The starting design was an antibody Fv that sat against a helix and the neighbouring loop of its target, the UPF0235 protein RPR_04990 from Rickettsia peacockii.

Target sequence: MDKFYNYNSSSHQALLSFKVKPNSKQNLISNFVIINNIPYLKLSIKAIPEQGKANEEIINYLAKEWKLSRSNIEIIKGHTHSLKTILIKNINEDYLNWIINSYIK

Starting design: VH: QVQLVQSGAEVKKPGASVKVSCKASGYTFDKYLLHWVRQAPGQGLEWMGRILLNSGLTKYAPRLQDRVTMTRDTSTSTVYMELSSLRSEDTAVYYCARGPPPEQIDEEDSFYWGQGTTVTVSS VL: DVVMTQSPLSLPVTLGQPASISCKSSQSLLLGDDVSFLNWFQQRPGQSPRRLIYKASNRDSGVPDRFSGSGSGTDFTLKISRVEAEDVGVYYCMQYVQTPYTFGQGTRLEIK

The predicted pose of the binder on its target:
């Protein structure tokens, strides 16, 4: 499972790659897609891609969907790009595995 | 009325394998983790590993990693634990136990144990 | 591996008196704010274990209110306010913050 995310067990943090489609009919996490040997989790977001609205909605949606605190979710790369890297702090790796594996296959 | 019903007692010789089943009823099978825990006579509890029931993804205790395999059959709501290359020190009661994903804290945050399966390894 | 250490390992108690069991972890069981990922289990003689406490301080369903858990981070306590005959058994703490999940050695509670 390591190639779908990077997990640091000493800090309990994970890095996840997302491919984000803004201005969609619904907020939805679907499945992984491989781009340049990197698995990206596909994410549709209703917000238009203006002034950080999509980025704010991403954090709110992931927090709700994955039952995580919003303060533990941070976009660290791709703020203005469809390919984003998101840091998740203070997460149990077993819980992360449980979440992520629901989107494989 | 959650129930975890395990297969019956087994007597095995050193070097053999044993496969213990744990059949779940009374709940949605794929929303939980299932742990295997063993207890040698007069000893404490030893975590053997767990299987994520939504995916079948496993993690095992490092001491047992080379000898243990956990699988699931969602169509029968049954989990299996197989331990190979048995030794006398593998004589124990083997429990399955069901708990939620660690960060889940809703009404389904419950923990249930099977009745245990005695495995005796003797020459 | 996270090492869980219980004390005492043997705990004789007079009926109706309080009991207290300590559990210490070799590293923090916290994820984020104040949530510590610690279970307490009771195993009565000849029976499967039963969860009493989850996330350090939450009583499981059907557990009498004389049982309480406290502590955070690395130091945890299970208390029984008034010991009853049915409380005889072995008590285990278990961390579930990271794999491999690990148990304490157990504390055997007996009536004097």
């Amino acid at each position: 499972m390591d190639k779908f995310y990077n997990y640091n067990s000493s800090s309990h943090q994970a890095l996840l790659s997302f491919k984000v489609k803004p201005n969609s009919k619904q907020n939805l996490i679907s499945n992984f897609v491989i781009i340049n040997n990197i698995p990206y989790l596909k994410l549709s977001i209703k917000a238009i891609p203006e002034q950080g609205k999509a980025n704010e909605e991403i954090i709110n949606y992931l927090a709700k969907e994955w039952k995580l605190s919003r303060s533990n979710i941070e976009i660290i790369k791709g703020h203005t790009h469809s390919l984003k890297t998101i840091l998740i702090k203070n997460i149990n790796e077993d819980y992360l595995n449980w979440i992520i594996n629901s989107y494989i296959k | 009325q959650v129930q975890l019903v395990q297969s019956g007692a087994e007597v095995k010789k050193p070097g053999a394998s044993v496969k213990v089943s744990c059949k779940a009823s009374g709940y949605t099978f794929d929303k939980y983790l299932l742990h295997w825990v063993r207890q040698a006579p007069g000893q404490g509890l030893e975590w053997m590993g767990r299987i994520l029931l939504n995916s079948g993804l496993t993690k095992y205790a490092p001491r047992l990693q080379d000898r243990v395999t956990m699988t699931r059959d969602t169509s029968t709501s049954t989990v299996y634990m197989e331990l190979s290359s048995l030794r006398s020190e593998d004589t124990a009661v083997y429990y399955c136990a069901r708990g939620p994903p660690p960060e889940q804290i809703d009404e389904e945050d419950s923990f249930y144990w099977g009745q245990g399966t005695t495995v005796t390894v003797s020459s | 591996d996270v090492v869980m250490t219980q004390s005492p390992l043997s705990l004789p108690v007079t009926l109706g008196q309080p009991a207290s069991i300590s559990c210490k972890s070799s590293q923090s069981l916290l994820l984020g704010d104040d949530v510590s990922f610690l279970n307490w289990f009771q195993q009565r003689p000849g029976q499967s274990p039963r969860r009493l406490i989850y996330k350090a301080s939450n009583r499981d369903s059907g557990v009498p209110d004389r049982f309480s858990g406290s502590g955070s981070g690395t130091d945890f306590t299970l208390k029984i306010s008034r010991v009853e005959a049915e409380d005889v058994g072995v008590y285990y703490c278990m961390q579930y913050v990271q794999t491999p999940y690990t148990f304490g050695q157990g504390t055997r509670l007996e009536i004097k």

Every structure here, and every gain, loss or tie, was computed rather than measured. Binder residues carry H: or L: and are numbered sequentially along each chain; target residues have no prefix.

CDR-H2 lay along N97, W98 and N101, with H:R50 forming a salt bridge to D94. CDR-H3 rested on Y95 and its neighbours, while the light chain met H12, D94 and the loop from N90 to N92.

We began with H:N54H. The asparagine had leaned on W98 and hydrogen-bonded to its backbone. As a result of this change, much predicted affinity was lost. Histidine still touched W98 but made no such bond, suggesting that the small amide fitted better. The starting design remained the current lead.

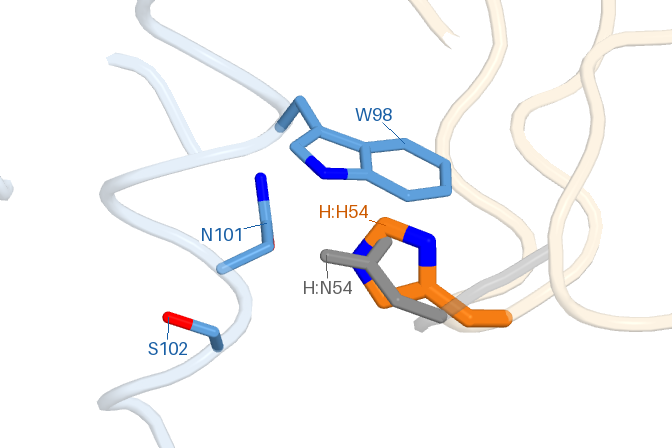
H:N54H beside W98, N101 and S102, with the old side chain gray, the new one orange and target residues blue. Dashes in these pictures mark polar contacts in a single prediction; some don't hold up in repeat predictions, and the text doesn't count them.

The next design combined H:L52N, H:S55L and H:E103M. The leucine had touched N97 and W98, the serine N101, and the glutamate I91, N92 and Y95, with a hydrogen bond to the N92 backbone. Put simply, these changes were predicted to make the binder stick far less tightly. No reliable bound structure emerged, so contacts could not explain the drop.

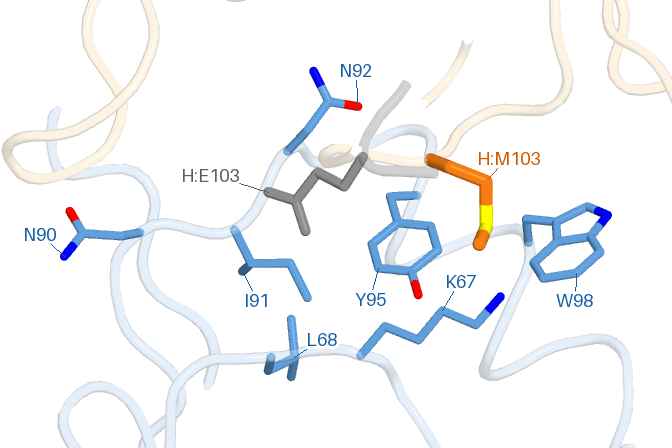
H:E103M near K67, I91, N92 and Y95.

Then came H:E103R alone, replacing that same glutamate against I91, N92 and Y95. The thing to know about this change is that it strengthened the modelled interaction. Arginine lay against K67 and Y95, while H:I105 reached L68 and the L:G32 backbone bonded to N90. Two positive charges close together would hardly help, so the benefit may have come from the loops settling differently. This design became the current lead.

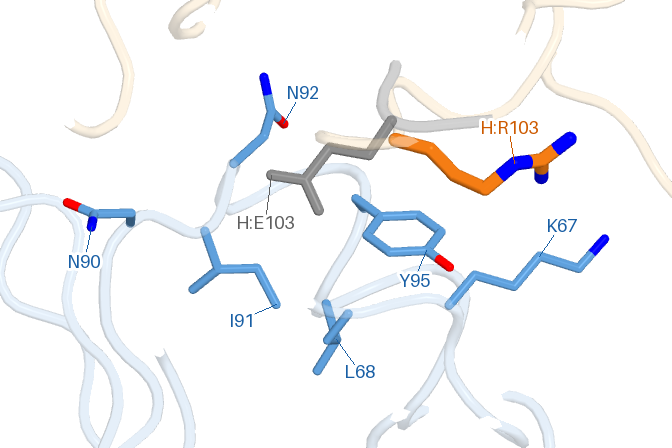
H:E103R among K67, L68, N92 and Y95.

On that background came H:N54Q, H:D106S and L:Y101R. The asparagine had bonded to the W98 backbone, the aspartate had grazed K67, and the tyrosine had hydrogen-bonded to D94. Next to the current lead, this variant was predicted to bind far worse. L:R101 formed a salt bridge with D94, but H:Q54 lacked the backbone bond, H:L33 and H:L52 left W98, and H:L57 left N97. A looser hold on the helix probably outweighed the new charge pairing.

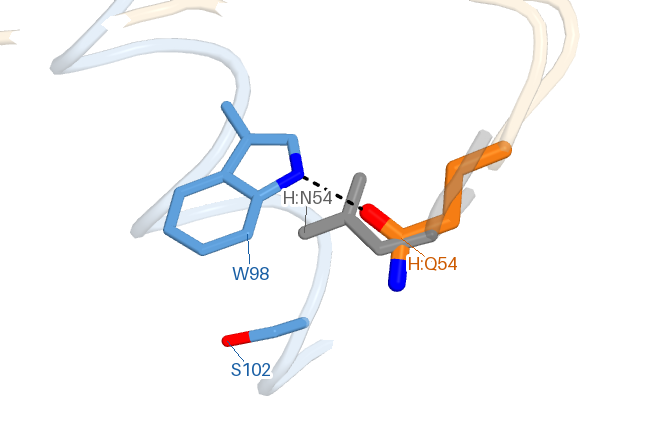
H:N54Q beside W98 and S102.

Another design carried H:N54M, H:P102L and H:Q104Y. Besides the asparagine at W98, it replaced a proline against N92, D94 and Y95, and a glutamine that brushed N90. Its affinity was estimated to be far lower than that of the current lead. Methionine touched W98 and N101 without the backbone bond, leucine kept only N92, and tyrosine found Y95. Losing the asparagine was again a plausible cause, though the other changes may have contributed.

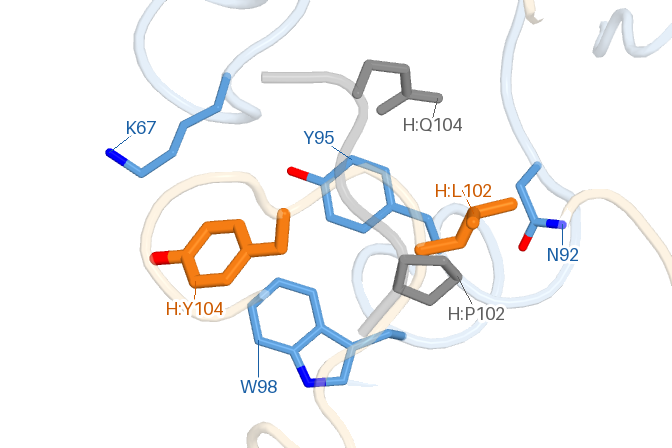
H:Q104Y and H:P102L near N92, Y95 and W98, with the old binder laid onto the new pose.

Next were H:R103S, H:Q104P and L:T99S. The arginine had rested on K67 and Y95, while the glutamine had only skimmed N90, and the threonine D94. As a result of these changes, predicted affinity was gained. H:S103 kept Y95 without placing a positive charge by K67, H:P104 settled against L68 and Y95, and L:S99 hydrogen-bonded to D94. Any of these could have helped. All three were carried forward in the new current lead.

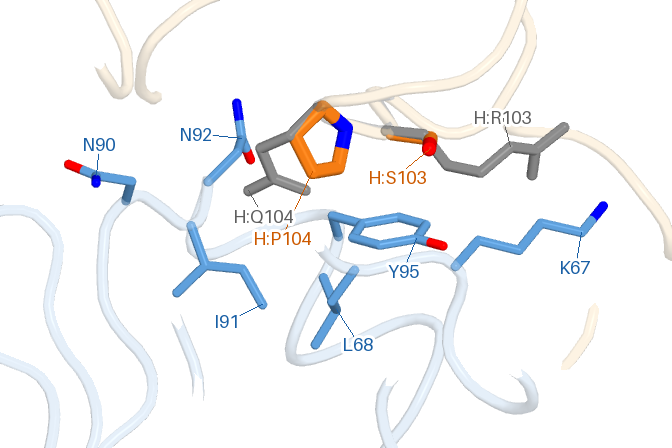
H:Q104P and H:R103S among K67, L68, N90 and Y95.

We then came to H:L33Y, at a leucine in faint contact with W98. Put simply, the binder was expected to stick about as before. Tyrosine met D94 and bonded to its backbone, and new hydrogen bonds joined H:K31 to W98 and H:S55 to N101. However, H:N54 let go of W98, and H:P101 of Y95. The gains apparently offset the losses, so even the asparagine's bond seemed replaceable. The current lead stayed.

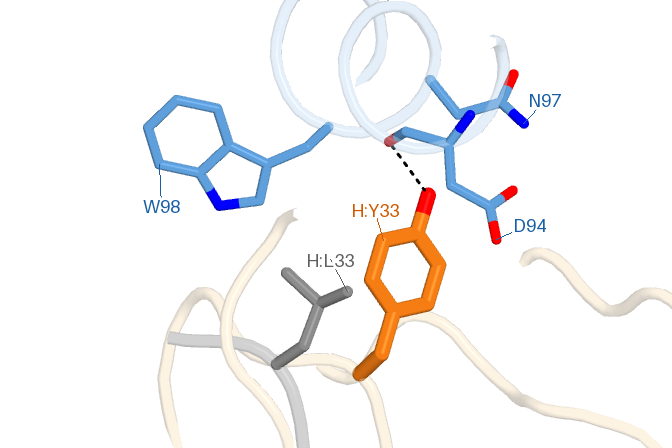
H:L33Y beside D94, N97 and W98.

H:L52S replaced the leucine lying across N97 and W98. The thing to know here is that the change weakened the predicted interaction. Serine scarcely reached W98, and H:L57 shifted from N97 to N101. A tryptophan offers a broad nonpolar face, which a small polar side chain probably covered poorly.

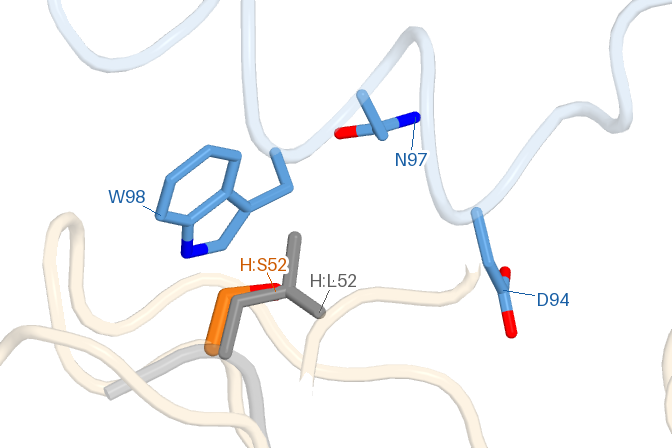
H:L52S near D94, N97 and W98.

H:S103I changed the serine that touched Y95. Next to the current lead, this variant was predicted to bind about equally well. Isoleucine kept Y95 and added K67, to no evident benefit, which suggested a tolerant position. The serine was retained.

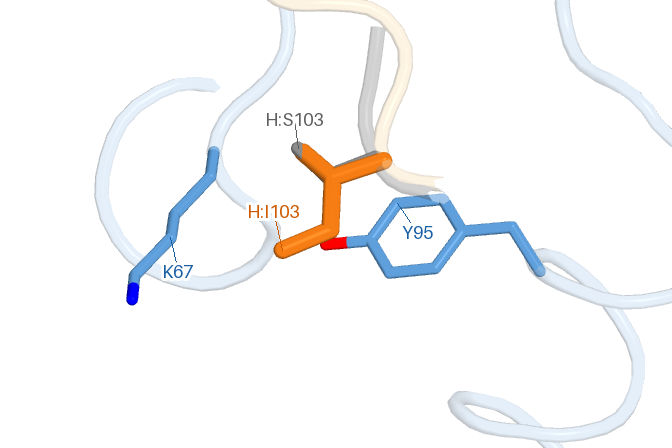
H:S103I beside K67 and Y95.

H:L33K returned to the leucine at the edge of W98. This variant's affinity was estimated to be far below that of the current lead. Lysine made a salt bridge with D94, but H:P101 came away from Y95 and W98, and H:P102 from N92. Accommodating the charge seemed to have disturbed more valuable CDR-H3 packing.

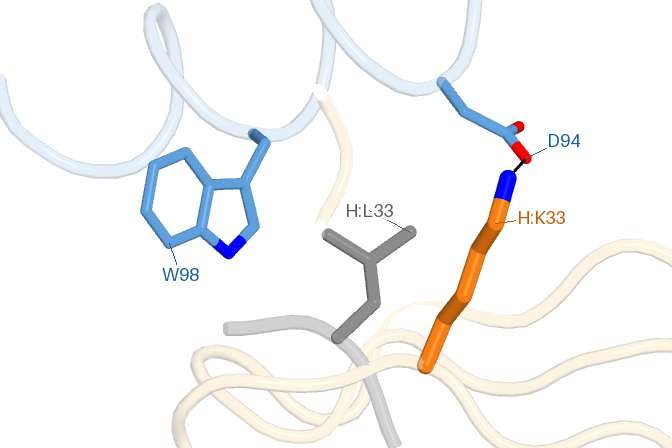
H:L33K near D94 and W98.

The following design joined H:K31I, H:P102L and H:D106L. The lysine had grazed W98, the proline had touched N92 and Y95, and the aspartate had formed a salt bridge with K67. As a result of these changes, computed affinity was lost. H:I31 met W98, but H:L102 kept only Y95, H:L106 touched K67 without a charge to offer, and L:Y96 lost its backbone bond to N92. The added nonpolar surface, even with new hydrogen bonds elsewhere, apparently did not repay those losses.

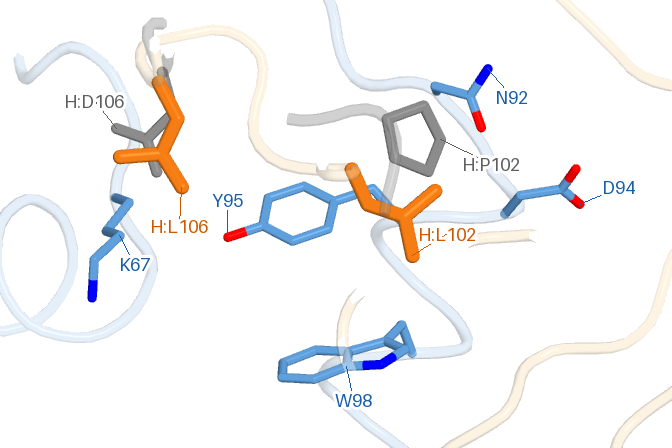
H:P102L and H:D106L near K67, N92 and Y95.

In the light chain, L:L31Y replaced a leucine nestled among H12, N90, I91 and N92. Put simply, it made the modelled binder stick much less tightly. Tyrosine touched and hydrogen-bonded to H12 but gave up the loop residues. The ring was probably too large for the niche that leucine had filled.

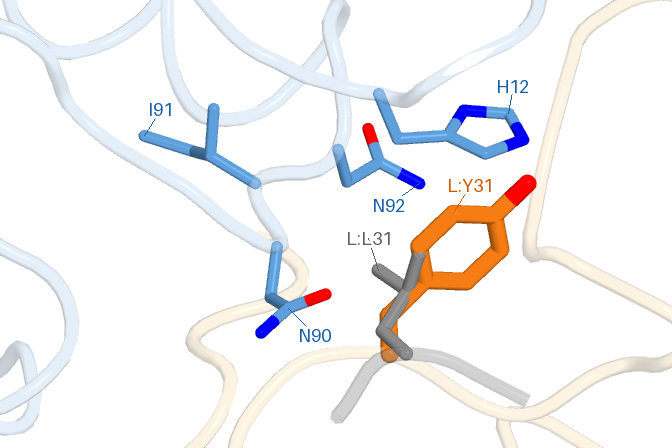
L:L31Y among H12, N90, I91 and N92.

Then came H:L52F, H:S103K and L:S99T. The leucine had covered N97 and W98, H:S103 had touched Y95, and L:S99 had bonded to D94. The thing to know about this set is that it left the predicted strength of the interaction about the same. Phenylalanine kept the leucine's partners and added D94, lysine touched K67 and Y95, and threonine met D94 without the hydrogen bond. Each change may have been tolerated, or their effects may have cancelled. The current lead stayed.

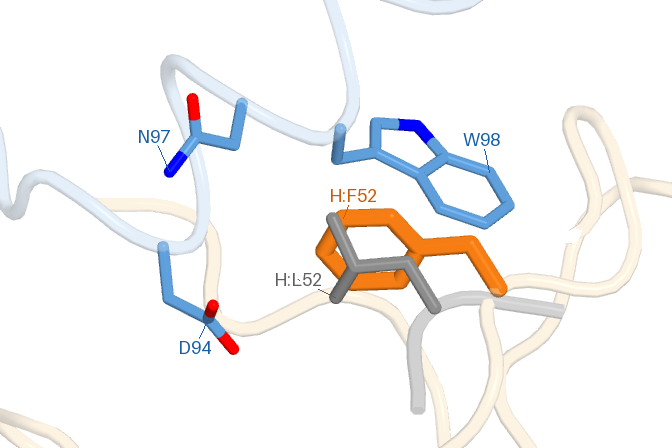
H:L52F beside D94, N97 and W98.

H:R50P removed the arginine that lay against D94 in a salt bridge. Next to the current lead, this variant was predicted to bind worse. Proline made no lasting contact with the target. The missing charge pair was the simplest explanation, although proline can also strain a backbone.

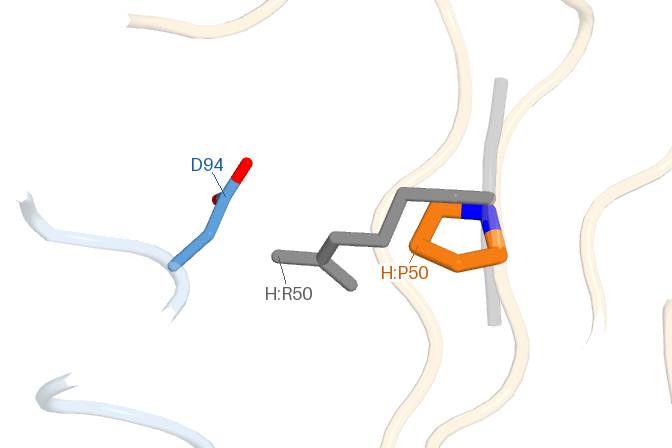
H:R50P near D94.

Another design combined H:L52P, H:S103N and H:P104T. The leucine had touched N97 and W98, the serine Y95, and the proline L68 and Y95. Its affinity was estimated to be far lower than that of the current lead. H:N103 still met Y95, but H:P52 had no stable contact and H:T104 hardly reached Y95. H:L57 also left N97, and H:P102 left Y95. Thinner packing in both loops was the likely cause.

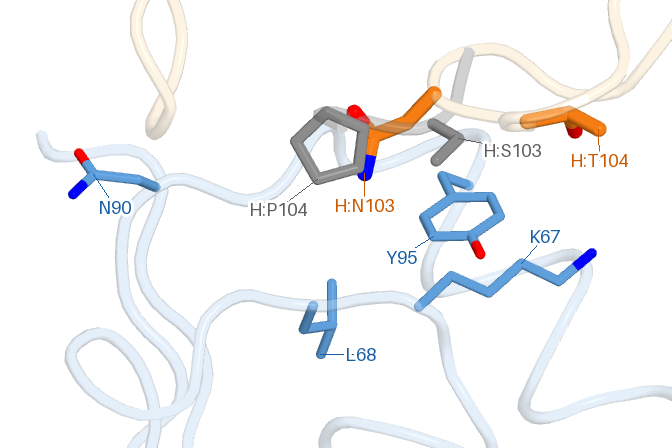
H:S103N and H:P104T near K67, L68 and Y95.

The best design overall was therefore the one carrying H:E103S, H:Q104P and L:T99S relative to the start. It was predicted to bind far better than the starting design, and its interface was modelled with confidence.

Final design: VH: QVQLVQSGAEVKKPGASVKVSCKASGYTFDKYLLHWVRQAPGQGLEWMGRILLNSGLTKYAPRLQDRVTMTRDTSTSTVYMELSSLRSEDTAVYYCARGPPPSPIDEEDSFYWGQGTTVTVSS VL: DVVMTQSPLSLPVTLGQPASISCKSSQSLLLGDDVSFLNWFQQRPGQSPRRLIYKASNRDSGVPDRFSGSGSGTDFTLKISRVEAEDVGVYYCMQYVQSPYTFGQGTRLEIK

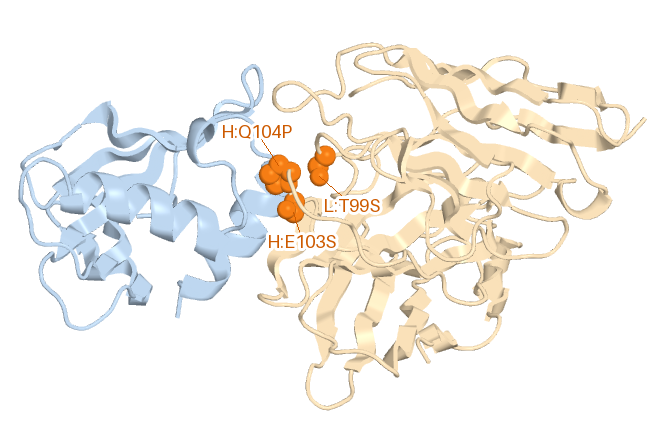
The whole final complex, with the target pale blue, the binder pale orange and the side chains that differ from the start as orange spheres.

So what did this target want? The predictions favored nonpolar cover for Y95, W98 and L68: a sizeable hydrophobic side chain like H:L52, and the compact prolines H:P101, H:P102 and H:P104. They favored leucine at L:L31 for the niche by H12 and N92. Around that packing they favored well-placed polar groups, with H:N54 at the W98 backbone and H:R50 at D94. Hydroxyls from L:S99 and L:Y101 at D94, and the acid H:D106 at K67, fitted the same picture, though none was changed alone. H:S103 had room for variety, and the original glutamate was better replaced.

The predictions argued against shrinking the cover on W98, crowding the light-chain niche, or gaining a salt bridge to D94 at the expense of packing along the helix.